Biochemist: The target is a host cell attachment protein from Alphaproteobacteria.

Its sequence is: MQIPKGATVAVLDGQKLSLFHNTGDEANPSLTAAPTPAIDTDNKSGGVGHPSSSANPADSQQDEDGFTAGIADVLNKRAIEGKLKDLIVVAAPRALGELRKHYHQKLKDVLVGELSKDLTGHTSDDIQKAIAAA

The starting antibody Fv is: VH: EVQLVQSGAEVKKPGASVKVSCKASGYTFTAYLMHWVRQAPGQGLEWIGGITIYKGETFYRRKFQGRVTMTADTSTSTVYMELSSLRSEDTAVYYCARGLFMGGWFFYWGQGTLVTVSS VL: DVQVTQSPSSLSASVGDRVTITCRSSESLLNEDGFNLLSWYLHKPGKAPQLLIYEASFLESGVPDRFSGSGSGTDFTLTISSLQPEDFATYYCQQGYTLPWTFGQGTKVEIK

Computed backbone of the complex, before any changes:
């Protein structure tokens, strides 16, 4: 998969988000880290994405789903405002499934592709190689 | 707004070739694949193949291999599908369709191009 | 090739009816990531196909919520909870698990 010049690469799981921009071109991509936005996790009354006093797996899944929904809100807003040229999503399978539920049409219009891999914490070179091999 | 606009209807004789165009707009043309799907009268939908725009790499359904050629012109944002050695069973509406780069489903479709093959 | 087969081939229904269409795959469409790679389309004569459901259950943007998809592995269902006049059309399932992409034979939904 080619990374368009100026494309945004979003790398996420249920707990972390990293954003990159291709500051190179299509033939010679260069993924440069971009600032990570604050993610507003919805609903604090035992809600998704807010830290809970409970450690049970069900609460952890709700927290992760809320975080992922918050990522979608940020990306949707950027797409609606015309601030995403092209988007590639690299996400752990569960996070990707949750993210898809929240895609706005304006985001879908610019969504180049998705990789169902957890590459959070990987180097930009690793991420770039994984996208190119796809 | 993503749009796919196809060339007009064609009437051809058996043994001839047809070349259908699909002009894309509203997105980064080179970042995506383009697929072609057809429907013969009274039949279901049939996937023909696709092309990776930035590389020009093609992948065809086996039954069309050797008769179909897909190309892209990045300067006009247009994909072409050429089908040769036409037979009467190639009479169909031909659609270009776009999805994600790796997805096996199609969000956007052209309006269709009727190709009629008759003696 | 992976084949998908729809049932029924046609049906007659009235506005307001609940309609159920099934799609059976010759191989499991469940990938290693837990996604079922089946989509549903609506097609009317003279118009392009319209994606309704992707990956078995995800509703495409702008599609009314009376449409829903379910199923896993080899057996899938499209449900229209209350049929509307604009829903009289032919419906296709399509597998996106492995090339070549293949469509079901279609289910024609006609007014009773």
């Amino acid at each position: 998969m080619q990374i368009p010049k100026g494309a945004t690469v979003a790398v996420l799981d249920g707990q972390k988000l990293s954003l990159f921009h291709n500051t190179g071109d299509e033939a010679n991509p260069s993924l440069t880290a971009a600032p990570t936005p604050a993610i507003d996790t919805d609903n604090k009354s035992g809600g998704v994405g807010h830290p809970s006093s409970s450690a049970n797996p069900a609460d952890s899944q709700q927290d992760e789903d809320g975080f992922t929904a918050g990522i979608a809100d940020v990306l949707n807003k950027r797409a609606i405002e015309g601030k995403l040229k092209d988007l590639i999503v690299v996400a752990a399978p569960r996070a990707l499934g949750e993210l898809r539920k929240h895609y706005h049409q304006k985001l879908k219009d610019v969504l180049v592709g998705e990789l169902s891999k957890d590459l959070t914490g990987h180097t930009s070179d690793d991420i770039q190689k994984a996208i190119a091999a796809a | 707004e993503v749009q796919l606009v196809q060339s007009g209807a064609e009437v051809k004789k058996p043994g001839a070739s047809v070349k259908v165009s699909c002009k894309a707009s509203g997105y980064t043309f080179t970042a995506y694949l383009m697929h072609w799907v057809r429907q013969a009268p009274g039949q279901g939908l049939e996937w023909i193949g696709g092309i990776t725009i930035y590389k020009g790499e093609t992948f065809y359904r086996r039954k069309f291999q050797g008769r179909v050629t897909m190309t892209a012109d990045t300067s006009t944002s247009t994909v072409y599908m050429e089908l040769s050695s036409l037979r009467s069973e190639d009479t169909a509406v031909y659609y270009c369709a776009r999805g994600l780069f790796m997805g096996g489903w199609f969000f956007y479709w052209g309006q269709g191009t009727l190709v009629t093959v008759s003696s | 090739d992976v084949q998908v087969t729809q049932s029924p081939s046609s049906l007659s229904a009235s506005v307001g009816d609940r309609v159920t269409i099934t799609c059976r795959s010759s191989e499991s469409l469940l990938n290693e990531d837990g996604f079922n790679l089946l989509s549903w389309y609506l097609h009317k004569p003279g118009k392009a196909p319209q994606l309704l459901i992707y990956e078995a259950s995800f509703l495409e943007s702008g599609v009314p919520d009376r449409f829903s998809g379910s199923g896993s592995g080899t057996d899938f269902t499209l449900t229209i909870s209350s049929l509307q006049p604009e829903d009289f059309a032919t419906y296709y399932c399509q597998q996106g698990y492995t090339l070549p992409w293949t469509f079901g034979q279609g289910t024609k939904v006609e007014i009773k």

Structural biologist: Every structure and binding effect we discuss is computed, not measured.

Biochemist: Numbering runs sequentially along each chain, with H: for heavy, L: for light and no prefix for the target. What does R to Y at position H:98, in CDR-H3, do?

Structural biologist: It is predicted to diminish binding greatly. H:R98 only grazes K108, D109 and L111, yet with tyrosine the antibody cannot be placed reliably. A flexible, positive side chain may suit the neighbourhood of acidic D109, or support the loop. Arginine stays.

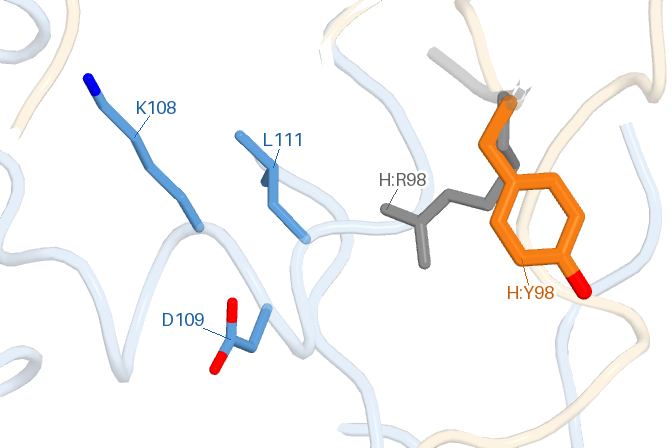
R to Y at position H:98 is overlaid on the earlier pose near K108, D109 and L111, with the old side chain gray, the new orange and target residues blue. In every panel, a dashed line is a polar contact in that particular model; only those that persist from model to model count as bonds in the text.

Biochemist: What about T to S at position H:30 and Y to T at position H:32, in CDR-H1, with F to H at position L:58, in CDR-L2?

Structural biologist: Together they are predicted to diminish binding, so the parent sequence stands. H:T30 brushes Q2, L:F58 rests against K101, and H:Y32 lies against L111 and V112 while hydrogen bonding to the backbone of V110 and L111. The variant's pose is uncertain. Threonine probably lacks tyrosine's reach, but no single replacement can be blamed.

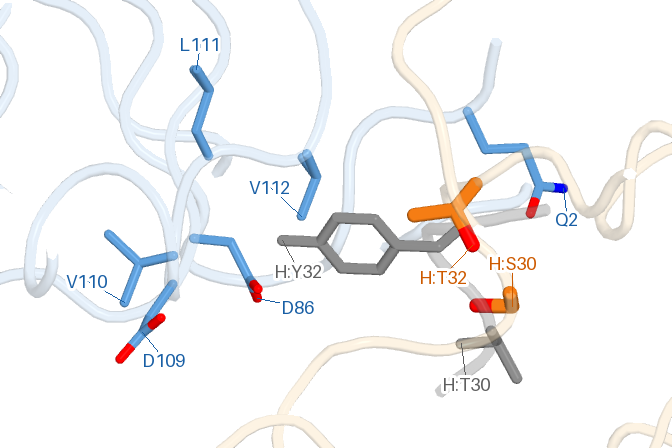
Y to T at position H:32 and T to S at position H:30 appear with Q2, V110, L111 and V112.

Biochemist: And F to W at position H:101, in CDR-H3?

Structural biologist: This step is predicted to boost binding, and tryptophan enters the parent sequence. Both residues lean on M1 and form a backbone-to-backbone hydrogen bond with V112, although phenylalanine's packing against V112 is lost. Those contacts don't explain the gain.

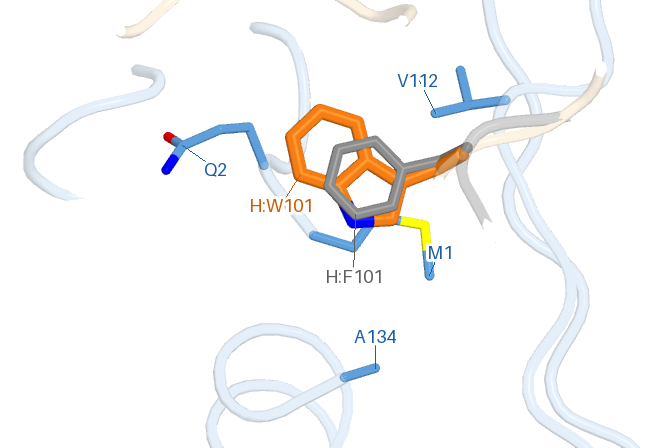
F to W at position H:101 is shown with M1, Q2, V112 and A134.

Biochemist: How does E to D at position L:60, in CDR-L2, fare?

Structural biologist: Predicted binding is about the same, so glutamate stays. Either acid forms a salt bridge with K108, suggesting that charge matters more than length. H:Y32 loses a hydrogen bond to the V112 backbone, without evident cost.

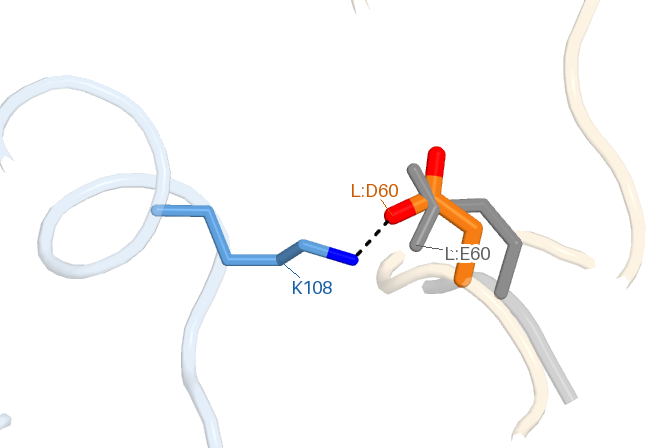
E to D at position L:60 is drawn beside K108.

Biochemist: Suppose E to D at position L:60 comes with L to I at position H:100 and M to G at position H:102, both in CDR-H3?

Structural biologist: That combination is predicted to boost binding, and all three are carried forward. L:D60 keeps the K108 salt bridge. H:I100 retains leucine's contact with L111 but not E114, which H:G102 now skims, whereas the methionine had no consistent partner. Elsewhere, H:R98 gains hydrogen bonds to the backbone of K108 and D109, H:A31 meets P4, and H:Y32 loses its bonds to the backbone of L111 and V112. A beta-branched residue and a flexible glycine may let the loop settle differently, but their contributions aren't separated.

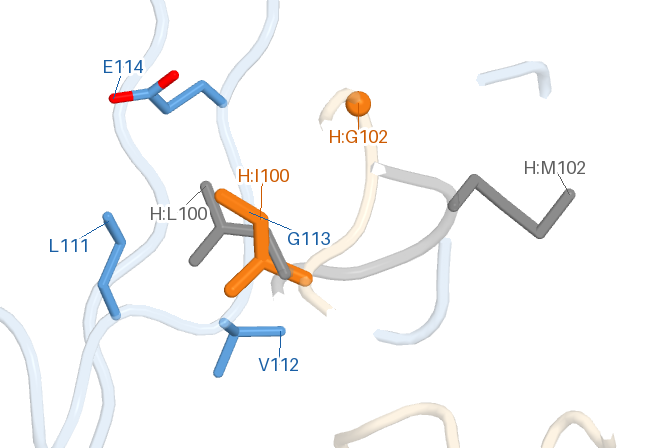
L to I at position H:100 and M to G at position H:102 appear alongside L111, V112, G113 and E114.

Biochemist: What happens with F to H at position L:35, in CDR-L1?

Structural biologist: It is predicted to diminish binding sharply, and is dropped. Phenylalanine sits against P93, L96 and G97 on a target helix, while histidine makes only glancing contact with P93, L96, R100 and S116. This nonpolar patch seems poorly served by a smaller, more polar ring.

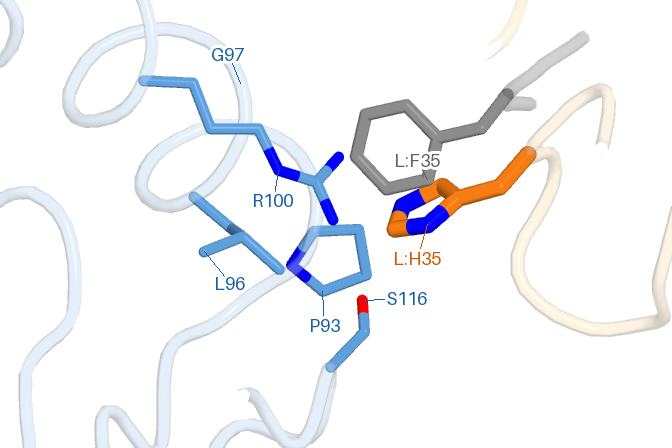
F to H at position L:35 is shown with P93, L96, G97, R100 and S116.

Biochemist: And L to K at position L:37, in the same loop?

Structural biologist: Lysine is predicted to boost binding greatly and joins the parent sequence. Neither residue contacts the target consistently, so direct contacts offer no explanation. Elsewhere, H:I100 gains packing against V112 and G113, and H:Y32 exchanges its hydrogen bond to the V110 backbone for one to the L111 backbone. H:A31 leaves P4, and H:Y54 leaves E26. The effect could be indirect, through loop shape or charge.

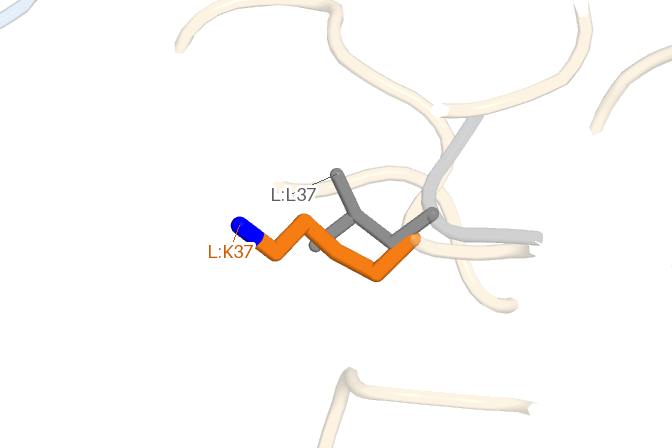
L to K at position L:37 is shown, with no target residue near enough to draw.

Biochemist: What does F to W at position L:58 do?

Structural biologist: This replacement is predicted to diminish binding severely, so phenylalanine remains. The old ring lies against G97 and R100, the new one against G97 and K101. The bulkier indole may fit this helix badly. Renewed contacts from H:A31 to P4, H:Y32 to V110 and H:Y54 to E26 evidently don't compensate.

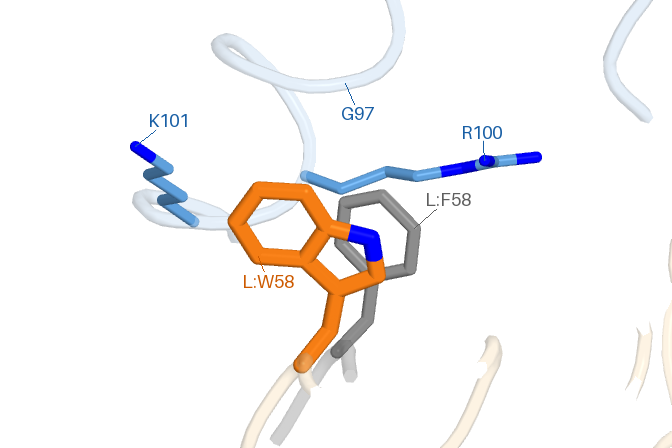
F to W at position L:58 appears with G97, R100 and K101.

Biochemist: How about T to Q at position H:30?

Structural biologist: Predicted binding hardly moves, and threonine is kept. Threonine grazes Q2, glutamine grazes both Q2 and E26, and H:T28 picks up P4. Such light contacts suggest a peripheral position.

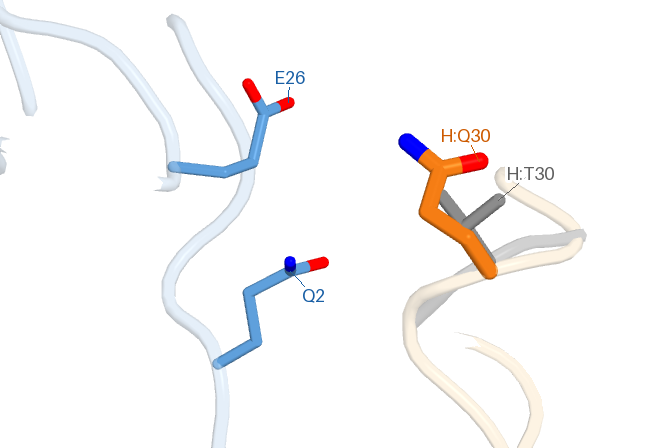
T to Q at position H:30 is drawn near Q2 and E26.

Biochemist: And S to N at position L:61, in CDR-L2?

Structural biologist: This step is predicted to leave binding much as it is, so serine stays. Serine hydrogen bonds to Q105. Asparagine instead bonds to K108 and the Y103 backbone and nestles against Q105 and K108, while H:Y54 regains E26. Extra polar contacts may only repay the cost of displacing water.

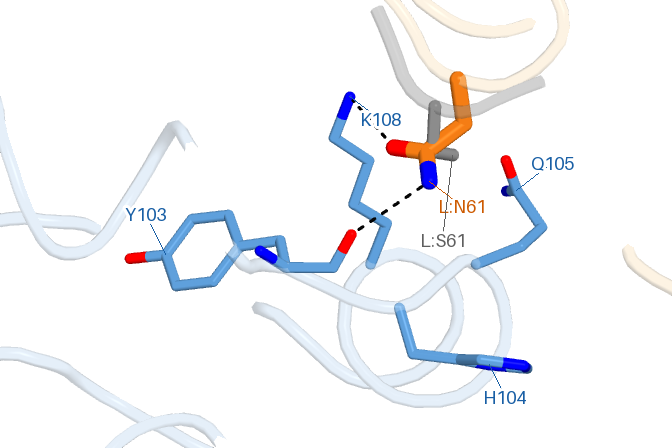
S to N at position L:61 is shown with Y103, H104, Q105 and K108 of the target.

Biochemist: What comes of Y to H at position H:54, in CDR-H2?

Structural biologist: No real change in binding is predicted, and the parent sequence keeps tyrosine. Both rings rest against Q2, which appears to accept either.

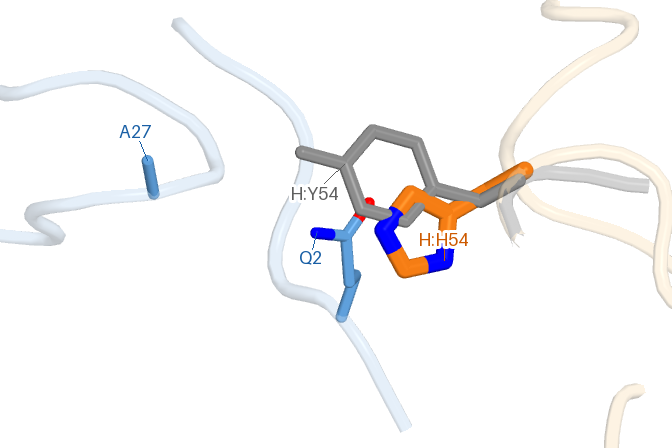
Y to H at position H:54 appears beside Q2 and A27.

Biochemist: And T to S at position H:28, in CDR-H1?

Structural biologist: Modelled binding holds about level, so threonine remains. Both hydroxyl-bearing residues hydrogen bond to D86, suggesting that threonine's methyl group is dispensable. H:Y54 also picks up E26.

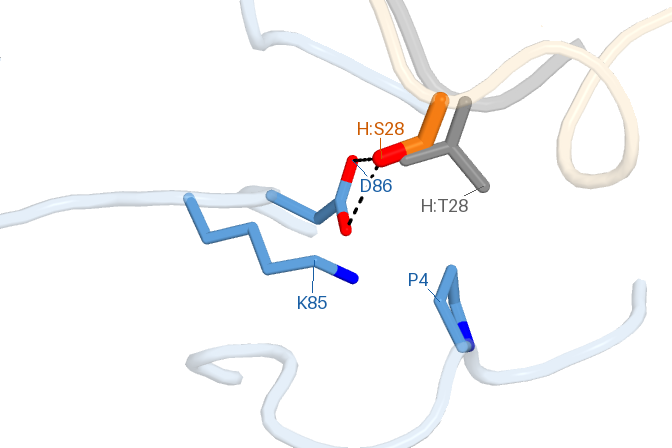
T to S at position H:28 is drawn with P4, K85 and D86.

Biochemist: What about combining A to G at position H:31, I to M at position H:100 and W to F at position H:101?

Structural biologist: The set is predicted to diminish binding and is not kept. In CDR-H1, alanine's packing against V112 gives way to glycine's faint contact with P4 and V112. H:M100 keeps L111, G113 and E114 but loses V112. H:F101 retains M1 and the V112 backbone bond, adding packing against V112 and a backbone bond with E114. H:Y32 trades its hydrogen bond to the L111 backbone for bonds to D86 and the V110 backbone. Looser packing at H:31 and H:100 might contribute, but the replacements can't be judged individually here.

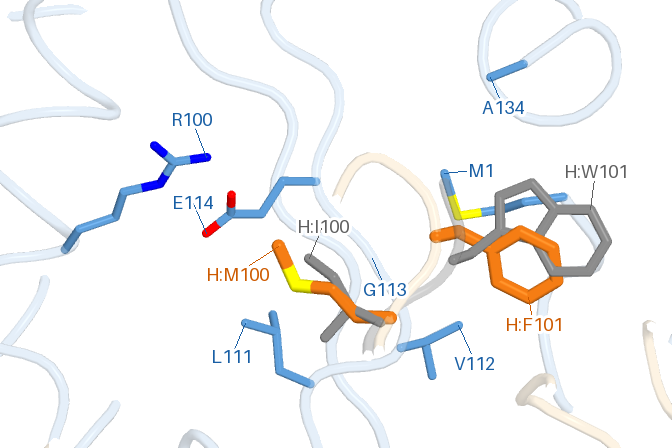
I to M at position H:100 and W to F at position H:101 appear with M1, L111, V112, G113 and E114.

Biochemist: What does E to R at position L:55, in CDR-L2, do?

Structural biologist: Reversing that charge is predicted to diminish binding greatly. L:E55 forms a salt bridge with R100, whereas the variant has no trustworthy pose. Repulsion between the arginines is a plausible cause. Glutamate stays.

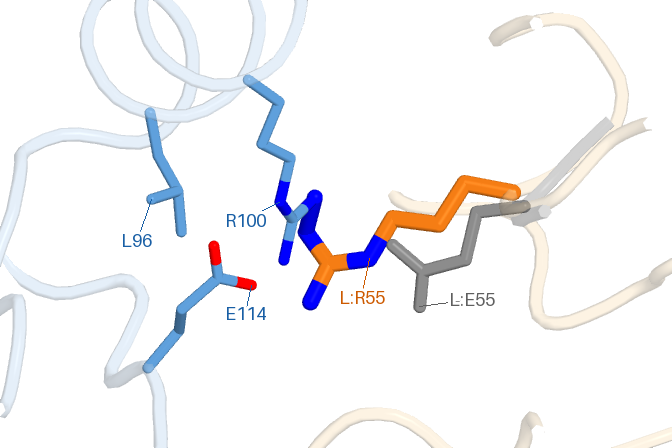
E to R at position L:55 is shown with L96, R100 and E114.

Biochemist: And W to V at position H:101?

Structural biologist: Binding is predicted to be essentially unchanged, and tryptophan is retained. Valine preserves the M1 contact and the backbone bond with V112, and also presses against V112. Since a small residue matches tryptophan here, size alone seems unlikely to explain tryptophan's earlier advantage over phenylalanine.

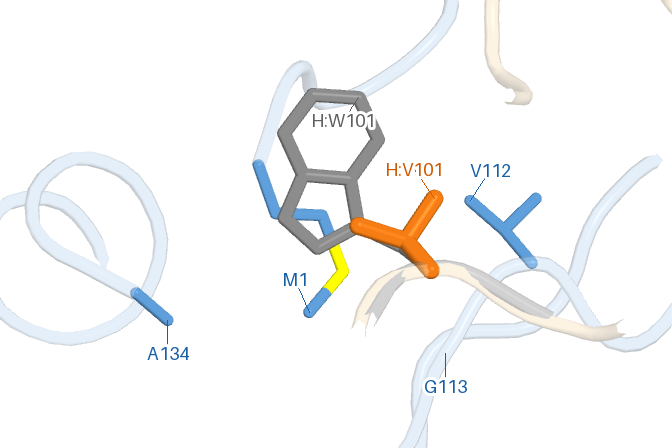
W to V at position H:101 is drawn with M1, V112, G113 and A134.

Biochemist: Which variant ranks highest overall?

Structural biologist: The one carrying H:I100, H:W101, H:G102, L:K37 and L:D60. Together these are predicted to boost binding greatly over the start, with a confidently modelled interface.

Its sequence is: VH: EVQLVQSGAEVKKPGASVKVSCKASGYTFTAYLMHWVRQAPGQGLEWIGGITIYKGETFYRRKFQGRVTMTADTSTSTVYMELSSLRSEDTAVYYCARGIWGGGWFFYWGQGTLVTVSS VL: DVQVTQSPSSLSASVGDRVTITCRSSESLLNEDGFNKLSWYLHKPGKAPQLLIYEASFLDSGVPDRFSGSGSGTDFTLTISSLQPEDFATYYCQQGYTLPWTFGQGTKVEIK

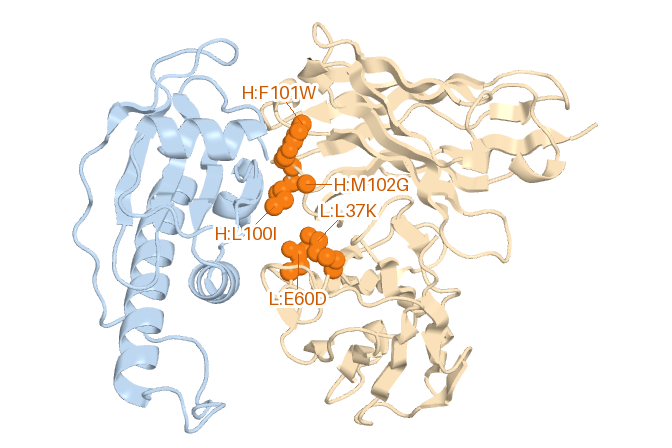
The whole final complex shows the target in pale blue and the binder in pale orange, with side chains that differ from the start as orange spheres.

Biochemist: So what does this target want from a binder?

Structural biologist: Along L111 to E114, the predictions favor hydrophobic packing and hydrogen bonds to the target backbone, supplied by H:A31, H:Y32, H:I100 and either tryptophan or valine at H:101. Against the helix from P93 to R100, they favor phenylalanine at L:35 and L:58 and an acid at L:55. Either acid at L:60 serves K108, and either small hydroxyl residue at H:28 serves D86. H:Y108 bonds to Q105 and D109, and L:D33 to S116, though neither is varied.

The predictions also favor arginine at H:98, lysine at L:37 despite its lack of steady contact, and glycine at H:102 as part of a combination. H:30, H:54 and L:61 tolerate the replacements tried. The changes they disfavor most are tyrosine at H:98, histidine at L:35, tryptophan at L:58 and arginine at L:55.